Side-chain swaps in a nanobody against a putative sterol carrier protein

The target is a putative sterol carrier protein from Clostridia, or possibly one domain of it.

Target sequence: MFTLEETVEKLKENISAPPGMEATTATYQFILEGDGGGNYILKFQDGRGSIEQGTAENPDVTITMQVSDFIDLVSGKLNAITAFMTGKLTISGDFNLALKLQSLL

Starting nanobody: QVQLQESGGGLVQAGGSLRLSCTTSGLTSSIRLMSWFRQAPGEEREFVGAILWSDGWTDYADSVKGRFTISRDNAKNTFYLQMNSLKTEDTAVYYCAAVVRRSRYVPEYDTYWGQGTQVTVSS

Predicted complex (target, then binder):
Amino acid sequence: MFTLEETVEKLKENISAPPGMEATTATYQFILEGDGGGNYILKFQDGRGSIEQGTAENPDVTITMQVSDFIDLVSGKLNAITAFMTGKLTISGDFNLALKLQSLL
Amino acid sequence: QVQLQESGGGLVQAGGSLRLSCTTSGLTSSIRLMSWFRQAPGEEREFVGAILWSDGWTDYADSVKGRFTISRDNAKNTFYLQMNSLKTEDTAVYYCAAVVRRSRYVPEYDTYWGQGTQVTVSS
């Protein structure tokens, strides 16, 4: 199983906008709860993605979930729509951007 | 309130096809996402696919991608799952589900589930 640190490093290596979403400009605030958690900012701009620790001033969407669920989400073990519908993922802000996260990871 | 009723399940041989329907009623204009899930005995409910109502964006589980297709007929308030190239591991109870916006004035959502329809794929 990956740690949060390993998960973030893997994501940094592989973040890119999928085909058809190259013009996406979006800021996702992740609030990761539980042991080893923290706040992370995932940004997409001009077909490029980045992730860094911190709290955004004006995110397009805020996603709250447990660290373990986030690790599963990024590793492909957990689907974003499943996470939302089963209560593992809470959305504040742009609903469509949150659910389309599945395509960005 | 939204009510969901699945139909179209049954017994089919591996390699065959089946089309499931989910008829929606009630406050259907507030639906924002429709999805299909499935559950095999002794397992957790598994995501199959979904469609966003706003623009028709779809997503599918890797295990069904290329074989299953979601579509809708708004005139009939019906949501479909076309299942092709069926495998024995597709055997499960299939559930449709809807995410419904509670009010145009607040961004709160409710999730509604159907009662399920059995799909059995024989070798």

The site on the target is mostly helical, with hydrophobic Ile81, Phe84, Met85, Phe95 and Leu99 alongside polar residues such as Asn96, Lys100 and Gln102. Numbering runs sequentially along each chain and follows no antibody scheme. All structures and binding effects here are computed predictions, not measurements. Each step makes swaps in the best binder so far, called the reference, and is compared with it.

1. Isoleucine in place of Leu52 in CDR2, with tyrosine in place of Val106 in CDR3, ranks about the same. Ile52 keeps leucine's contacts with target Asn96 and Lys100 and adds Leu99, which binder Trp57 gives up. Position 106 makes no lasting target contact with either side chain.

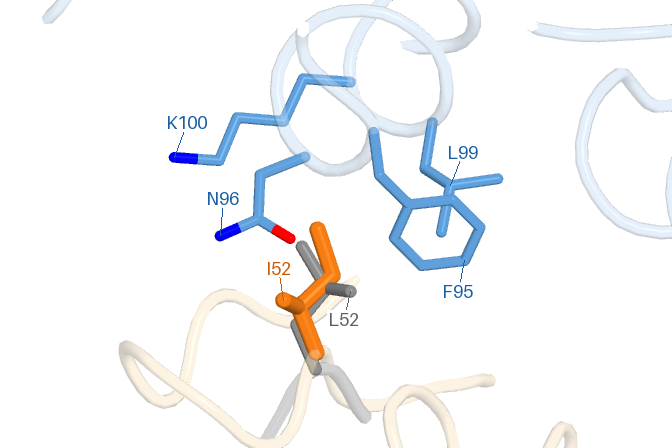
Isoleucine (orange) in place of Leu52 (gray), with target Phe95, Asn96, Leu99 and Lys100 in blue. In every panel, a dashed line is a polar contact in that particular model; some don't hold up in repeat predictions, and the text doesn't count them.

2. Isoleucine in place of Leu52, now alone, leaves predicted binding essentially unchanged. Target Leu99 again passes from binder Trp57 to Ile52, suggesting that the isomer merely redistributes hydrophobic contact.

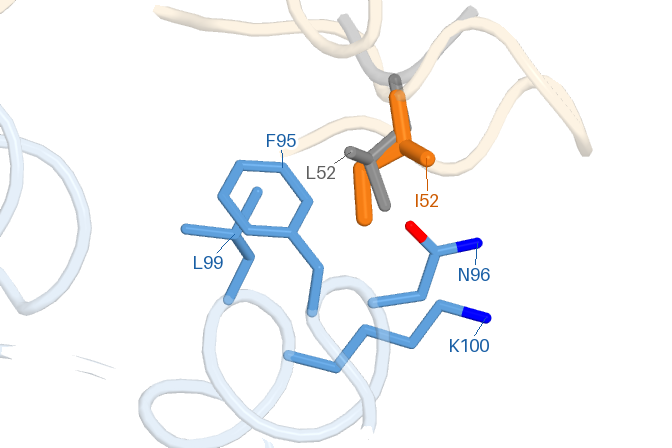
Isoleucine in place of Leu52, with target Phe95, Asn96, Leu99 and Lys100.

3. With methionine in place of Asp59 in CDR2, the predicted effect is neutral. Both side chains rest against target Gln102, so this contact does not seem to need a negative charge.

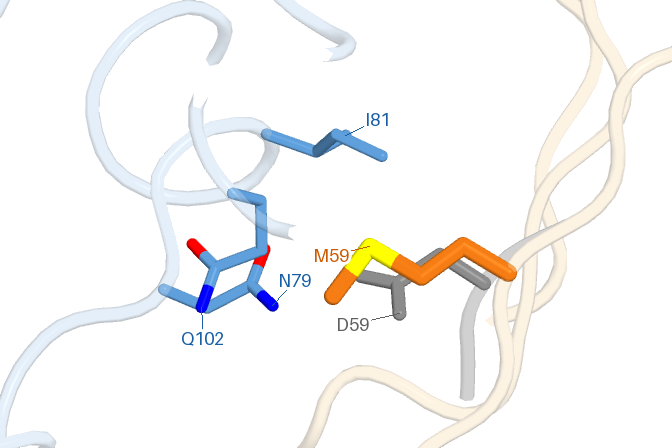
Methionine in place of Asp59, with target Asn79, Ile81 and Gln102.

4. Leucine in place of Ala50 in CDR2 ranks roughly level with the reference. Leucine presses against target Ile81, which alanine only grazes, and binder Pro107 gains a backbone hydrogen bond to target Gly93. Losses may offset this: binder Phe47 leaves target Asn79, and binder Leu52 leaves target Asn96 and Lys100.

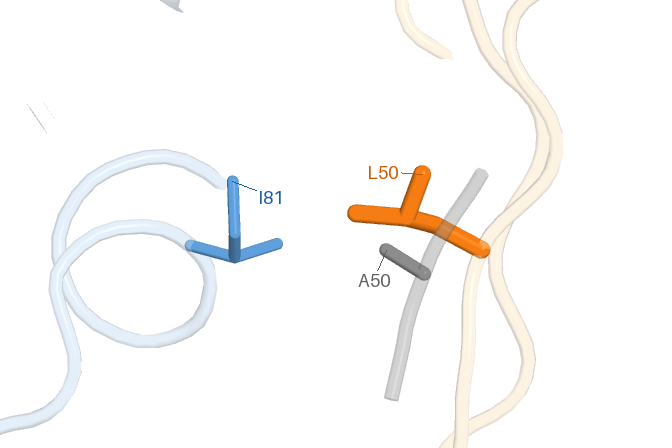
Leucine in place of Ala50, with target Ile81.

5. Tryptophan in place of Val99 in CDR3 is predicted to impair binding. The indole meets the same target residues as valine, Phe84, Met85 and Phe95, while binder Trp113 loses its contact with target Met85. The large ring may crowd a patch that a compact side chain already reaches.

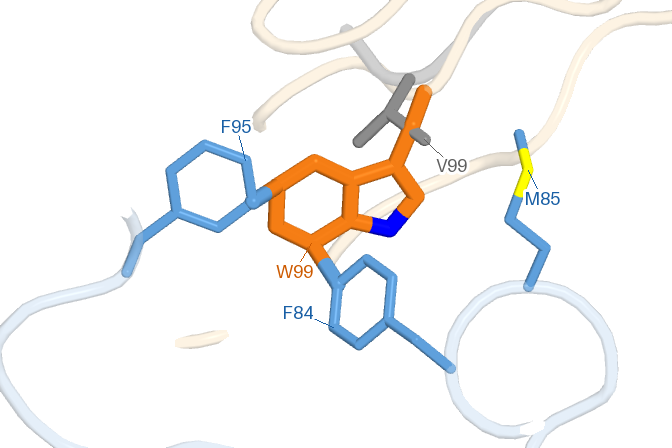
Tryptophan in place of Val99, with target Phe84, Met85 and Phe95.

6. Glutamate in place of Ser35 in CDR1, together with valine in place of Ala50, ranks far worse. The original small residues just brush target Met85 and Ile81, respectively, and the new complex cannot be modelled reliably. A charge beside this hydrophobic surface is a plausible cause, but the two swaps are not separated.

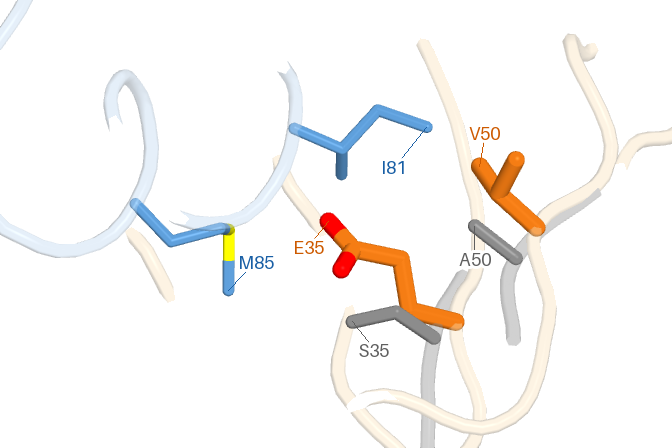
Glutamate in place of Ser35 and valine in place of Ala50, with target Ile81 and Met85.

7. For asparagine in place of Asp55 in CDR2, the predicted effect is positive, and this design replaces the start as the reference. Aspartate forms a salt bridge with target Lys100, whereas the neutral amide has no stable partner. Binder Leu52 shifts from target Asn96 and Lys100 to Phe95 and Leu99, and binder Leu33 trades target Leu99 for Phe95. Releasing the salt bridge may let the loop settle better against hydrophobic surface.

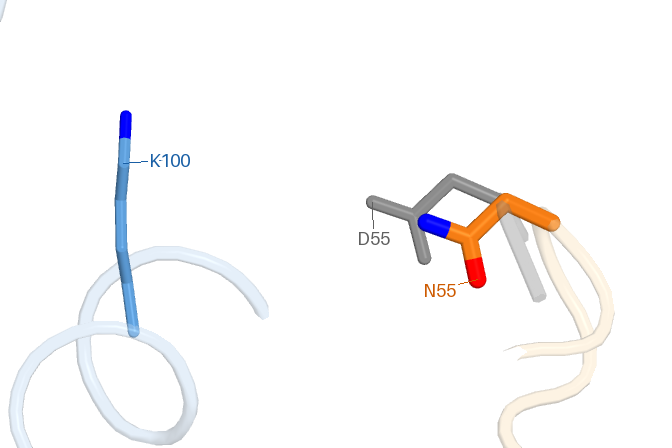
Asparagine in place of Asp55, with target Lys100.

8. Isoleucine in place of Ala97 and tryptophan in place of Val99, both in CDR3, make the design far less likely to bind, by the model. In the reference, Ala97 skims target Met85, and Val99 lies against target Phe84 and Phe95. The variant has no dependable placement. The drop is larger than with tryptophan alone in step 5, perhaps because the added bulk compounds crowding.

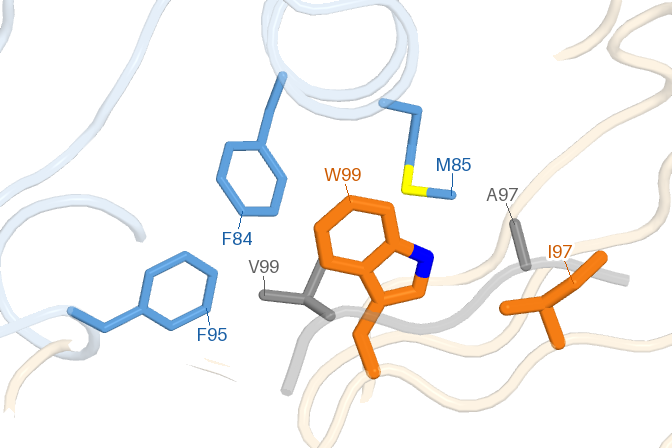
Isoleucine in place of Ala97 and tryptophan in place of Val99, with target Phe84, Met85 and Phe95.

9. Tryptophan in place of Tyr112 in CDR3 brings no clear change in rank. Either ring makes only marginal contact with target Met85, so the larger one apparently finds nothing more to cover.

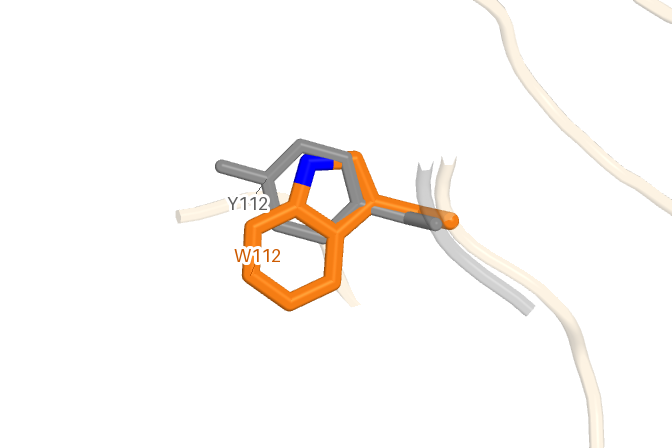
Tryptophan in place of Tyr112, with no target residue near enough to draw.

10. Isoleucine in place of Thr111 in CDR3 has a neutral predicted effect. Both branched side chains sit against target Phe84 and Met85. Binder Leu33 and Val99 pick up target Leu99 and Met85, respectively, but the extra hydrophobic contact brings no evident advantage.

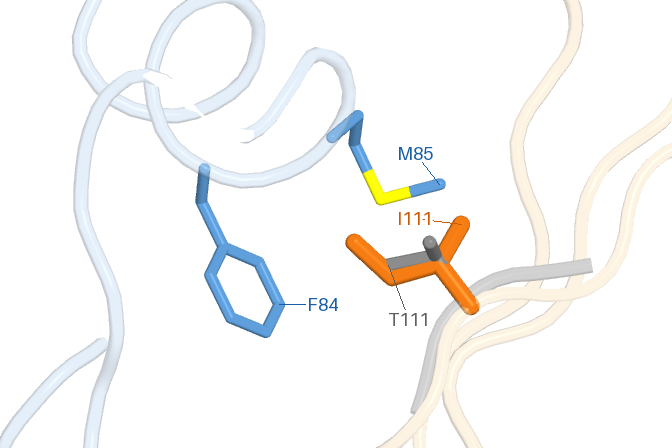
Isoleucine in place of Thr111, with target Phe84 and Met85.

11. Glycine in place of Thr111 is predicted to improve binding and is carried forward. Position 111 now hardly reaches target Phe84 and Met85, but binder Ala97 closes on target Met85 and binder Tyr109 on target Phe84. Since threonine and isoleucine fare alike, a reasonable inference is that either side chain obstructs closer packing by its neighbours. Glycine's backbone freedom may also help.

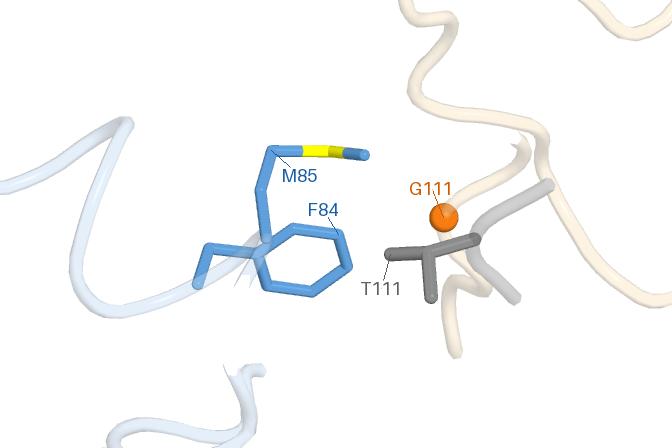
Glycine in place of Thr111, with target Phe84 and Met85.

12. With tryptophan in place of Arg32 in CDR1, the design ranks worse. Tryptophan keeps arginine's contact with target Phe95 and adds a hydrogen bond to target Asn96, while binder Leu52 loses target Phe95. That loss, or the missing charge, may outweigh the new bond, though the contacts do not settle the cause.

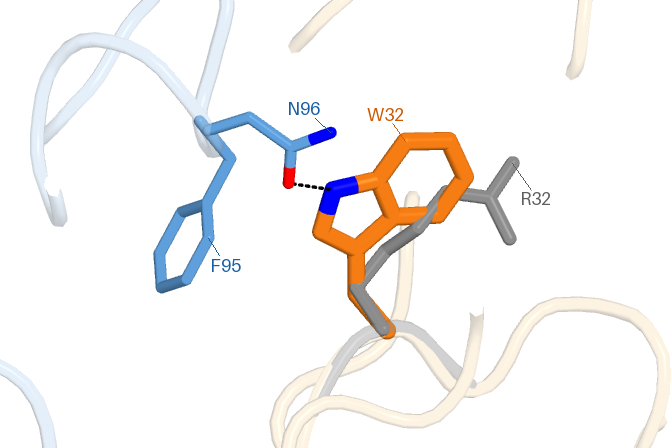
Tryptophan in place of Arg32, with target Phe95 and Asn96.

13. Glutamine in place of Pro107 in CDR3 leaves the design about as likely to bind, by the model. Both residues lie against target Gly93 and form a backbone-to-backbone hydrogen bond with it. A bond between main-chain atoms can survive a change of side chain, which probably explains the tolerance.

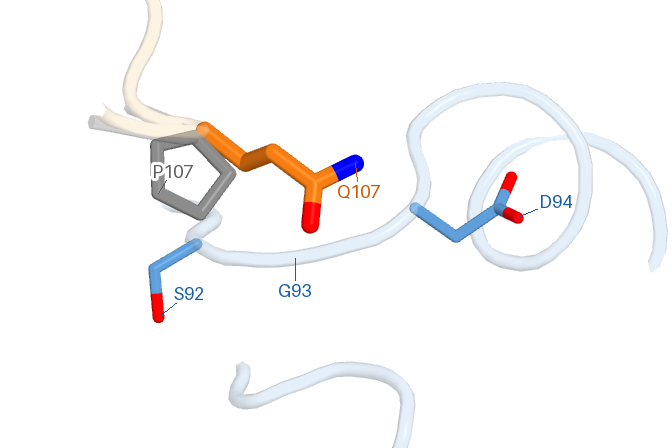
Glutamine in place of Pro107, with target Ser92, Gly93 and Asp94.

14. Leucine in place of Pro107, plus tyrosine in place of Asp110 in CDR3, has a negative predicted effect. The backbone bond to target Gly93 persists, and position 110 only grazes target Phe84 before and after. These unchanged contacts do not explain the decline, and neither swap can be singled out.

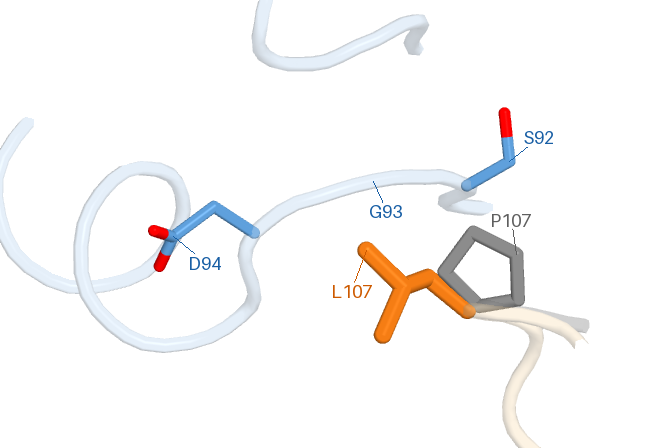
Leucine in place of Pro107, with target Ser92, Gly93 and Asp94.

15. Tryptophan in place of Val99 and leucine in place of Tyr109 in CDR3 are predicted to impair binding severely, and no trustworthy complex emerges. In the reference, Val99 meets target Phe84 and Phe95. Binder Tyr109 nestles against target Phe84, Ile91 and Phe95 and hydrogen bonds to the backbone of Gly93 and Phe95. Leucine lacks both the ring and the hydroxyl, which is plausibly costly, but its share is uncertain because the tryptophan is unfavorable by itself.

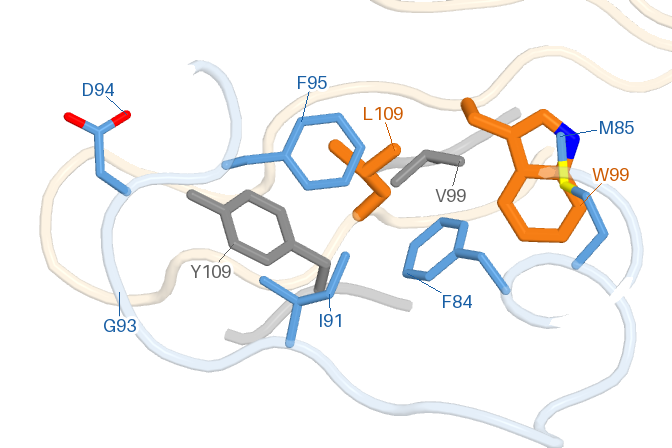
Tryptophan in place of Val99 and leucine in place of Tyr109, with target Phe84, Met85, Ile91, Gly93 and Phe95.

16. Serine in place of Leu52, combined with isoleucine in place of Val99, ranks better, and both swaps enter the reference. Ile99 keeps valine's contacts with target Phe84 and Phe95, and its one extra carbon may fill space that tryptophan overfills. Ser52 gives up leucine's packing against target Phe95 and Leu99, only skimming Asn96 and Leu99. Meanwhile binder Ser54 gains a hydrogen bond to target Asn96, and binder Leu33 and Trp57 reach target Leu99 and Ile81, respectively. Serine may make room for these neighbours, but the credit belongs to the pair.

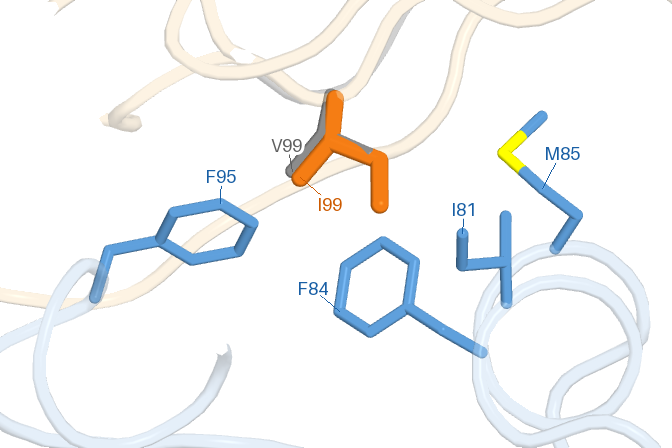
Isoleucine in place of Val99, with target Ile81, Phe84, Met85 and Phe95.

17. Asparagine in place of Ser35 ranks about the same and is not kept. Both small polar residues stay at the fringe of target Ile81, and a new contact between binder Ile99 and target Met85 brings no clear benefit.

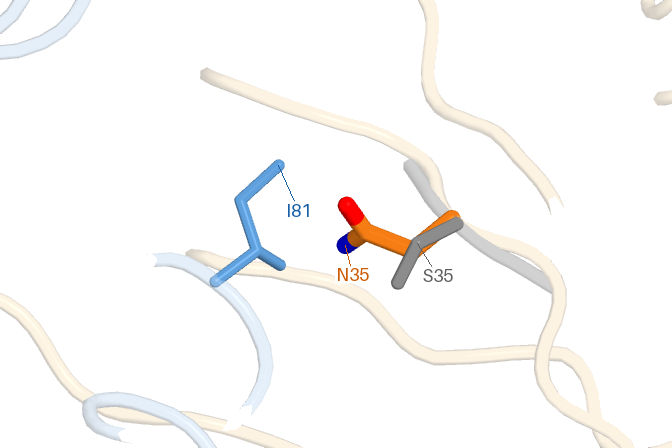
Asparagine in place of Ser35, with target Ile81.

The best design comes from step 16 and ranks far better than the start, with a confidently predicted interface. It carries serine in place of Leu52, asparagine in place of Asp55, isoleucine in place of Val99 and glycine in place of Thr111.

Final nanobody: QVQLQESGGGLVQAGGSLRLSCTTSGLTSSIRLMSWFRQAPGEEREFVGAISWSNGWTDYADSVKGRFTISRDNAKNTFYLQMNSLKTEDTAVYYCAAIVRRSRYVPEYDGYWGQGTQVTVSS

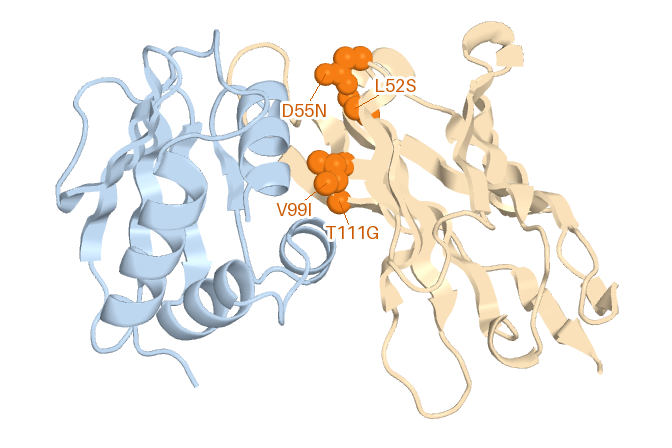
The final complex, with the target pale blue, the binder pale orange and the side chains that differ from the start as orange spheres.

The predictions favor a binder that fits closely over the target's hydrophobic surface. In CDR3, that means a medium aliphatic residue at 99 against target Phe84 and Phe95, a small Ala97 against target Met85, and Tyr109 for both ring packing and hydrogen bonds to the target backbone. The main chain at binder position 107 adds a bond to target Gly93. The framework aromatics Phe37, Phe47 and Trp113 together cover target Asn79, Ile81, Thr82 and Met85. Binder Leu33 and Trp57 supply hydrophobic contact with target Ile81 and Leu99, binder Arg32 lies against target Phe95, and binder Ser54 offers a polar partner to target Asn96.

Around these contacts, the predictions favor small or neutral residues: glycine at binder position 111, asparagine at 55 even at the cost of a salt bridge, and serine at 52 when paired with Ile99. They disfavor tryptophan at 32 or 99, as well as the binder combinations Glu35 with Val50, Ile97 with Trp99, Leu109 with Trp99, and Leu107 with Tyr110. On this target, leaving room for neighbouring side chains to pack appears more useful than adding large ones.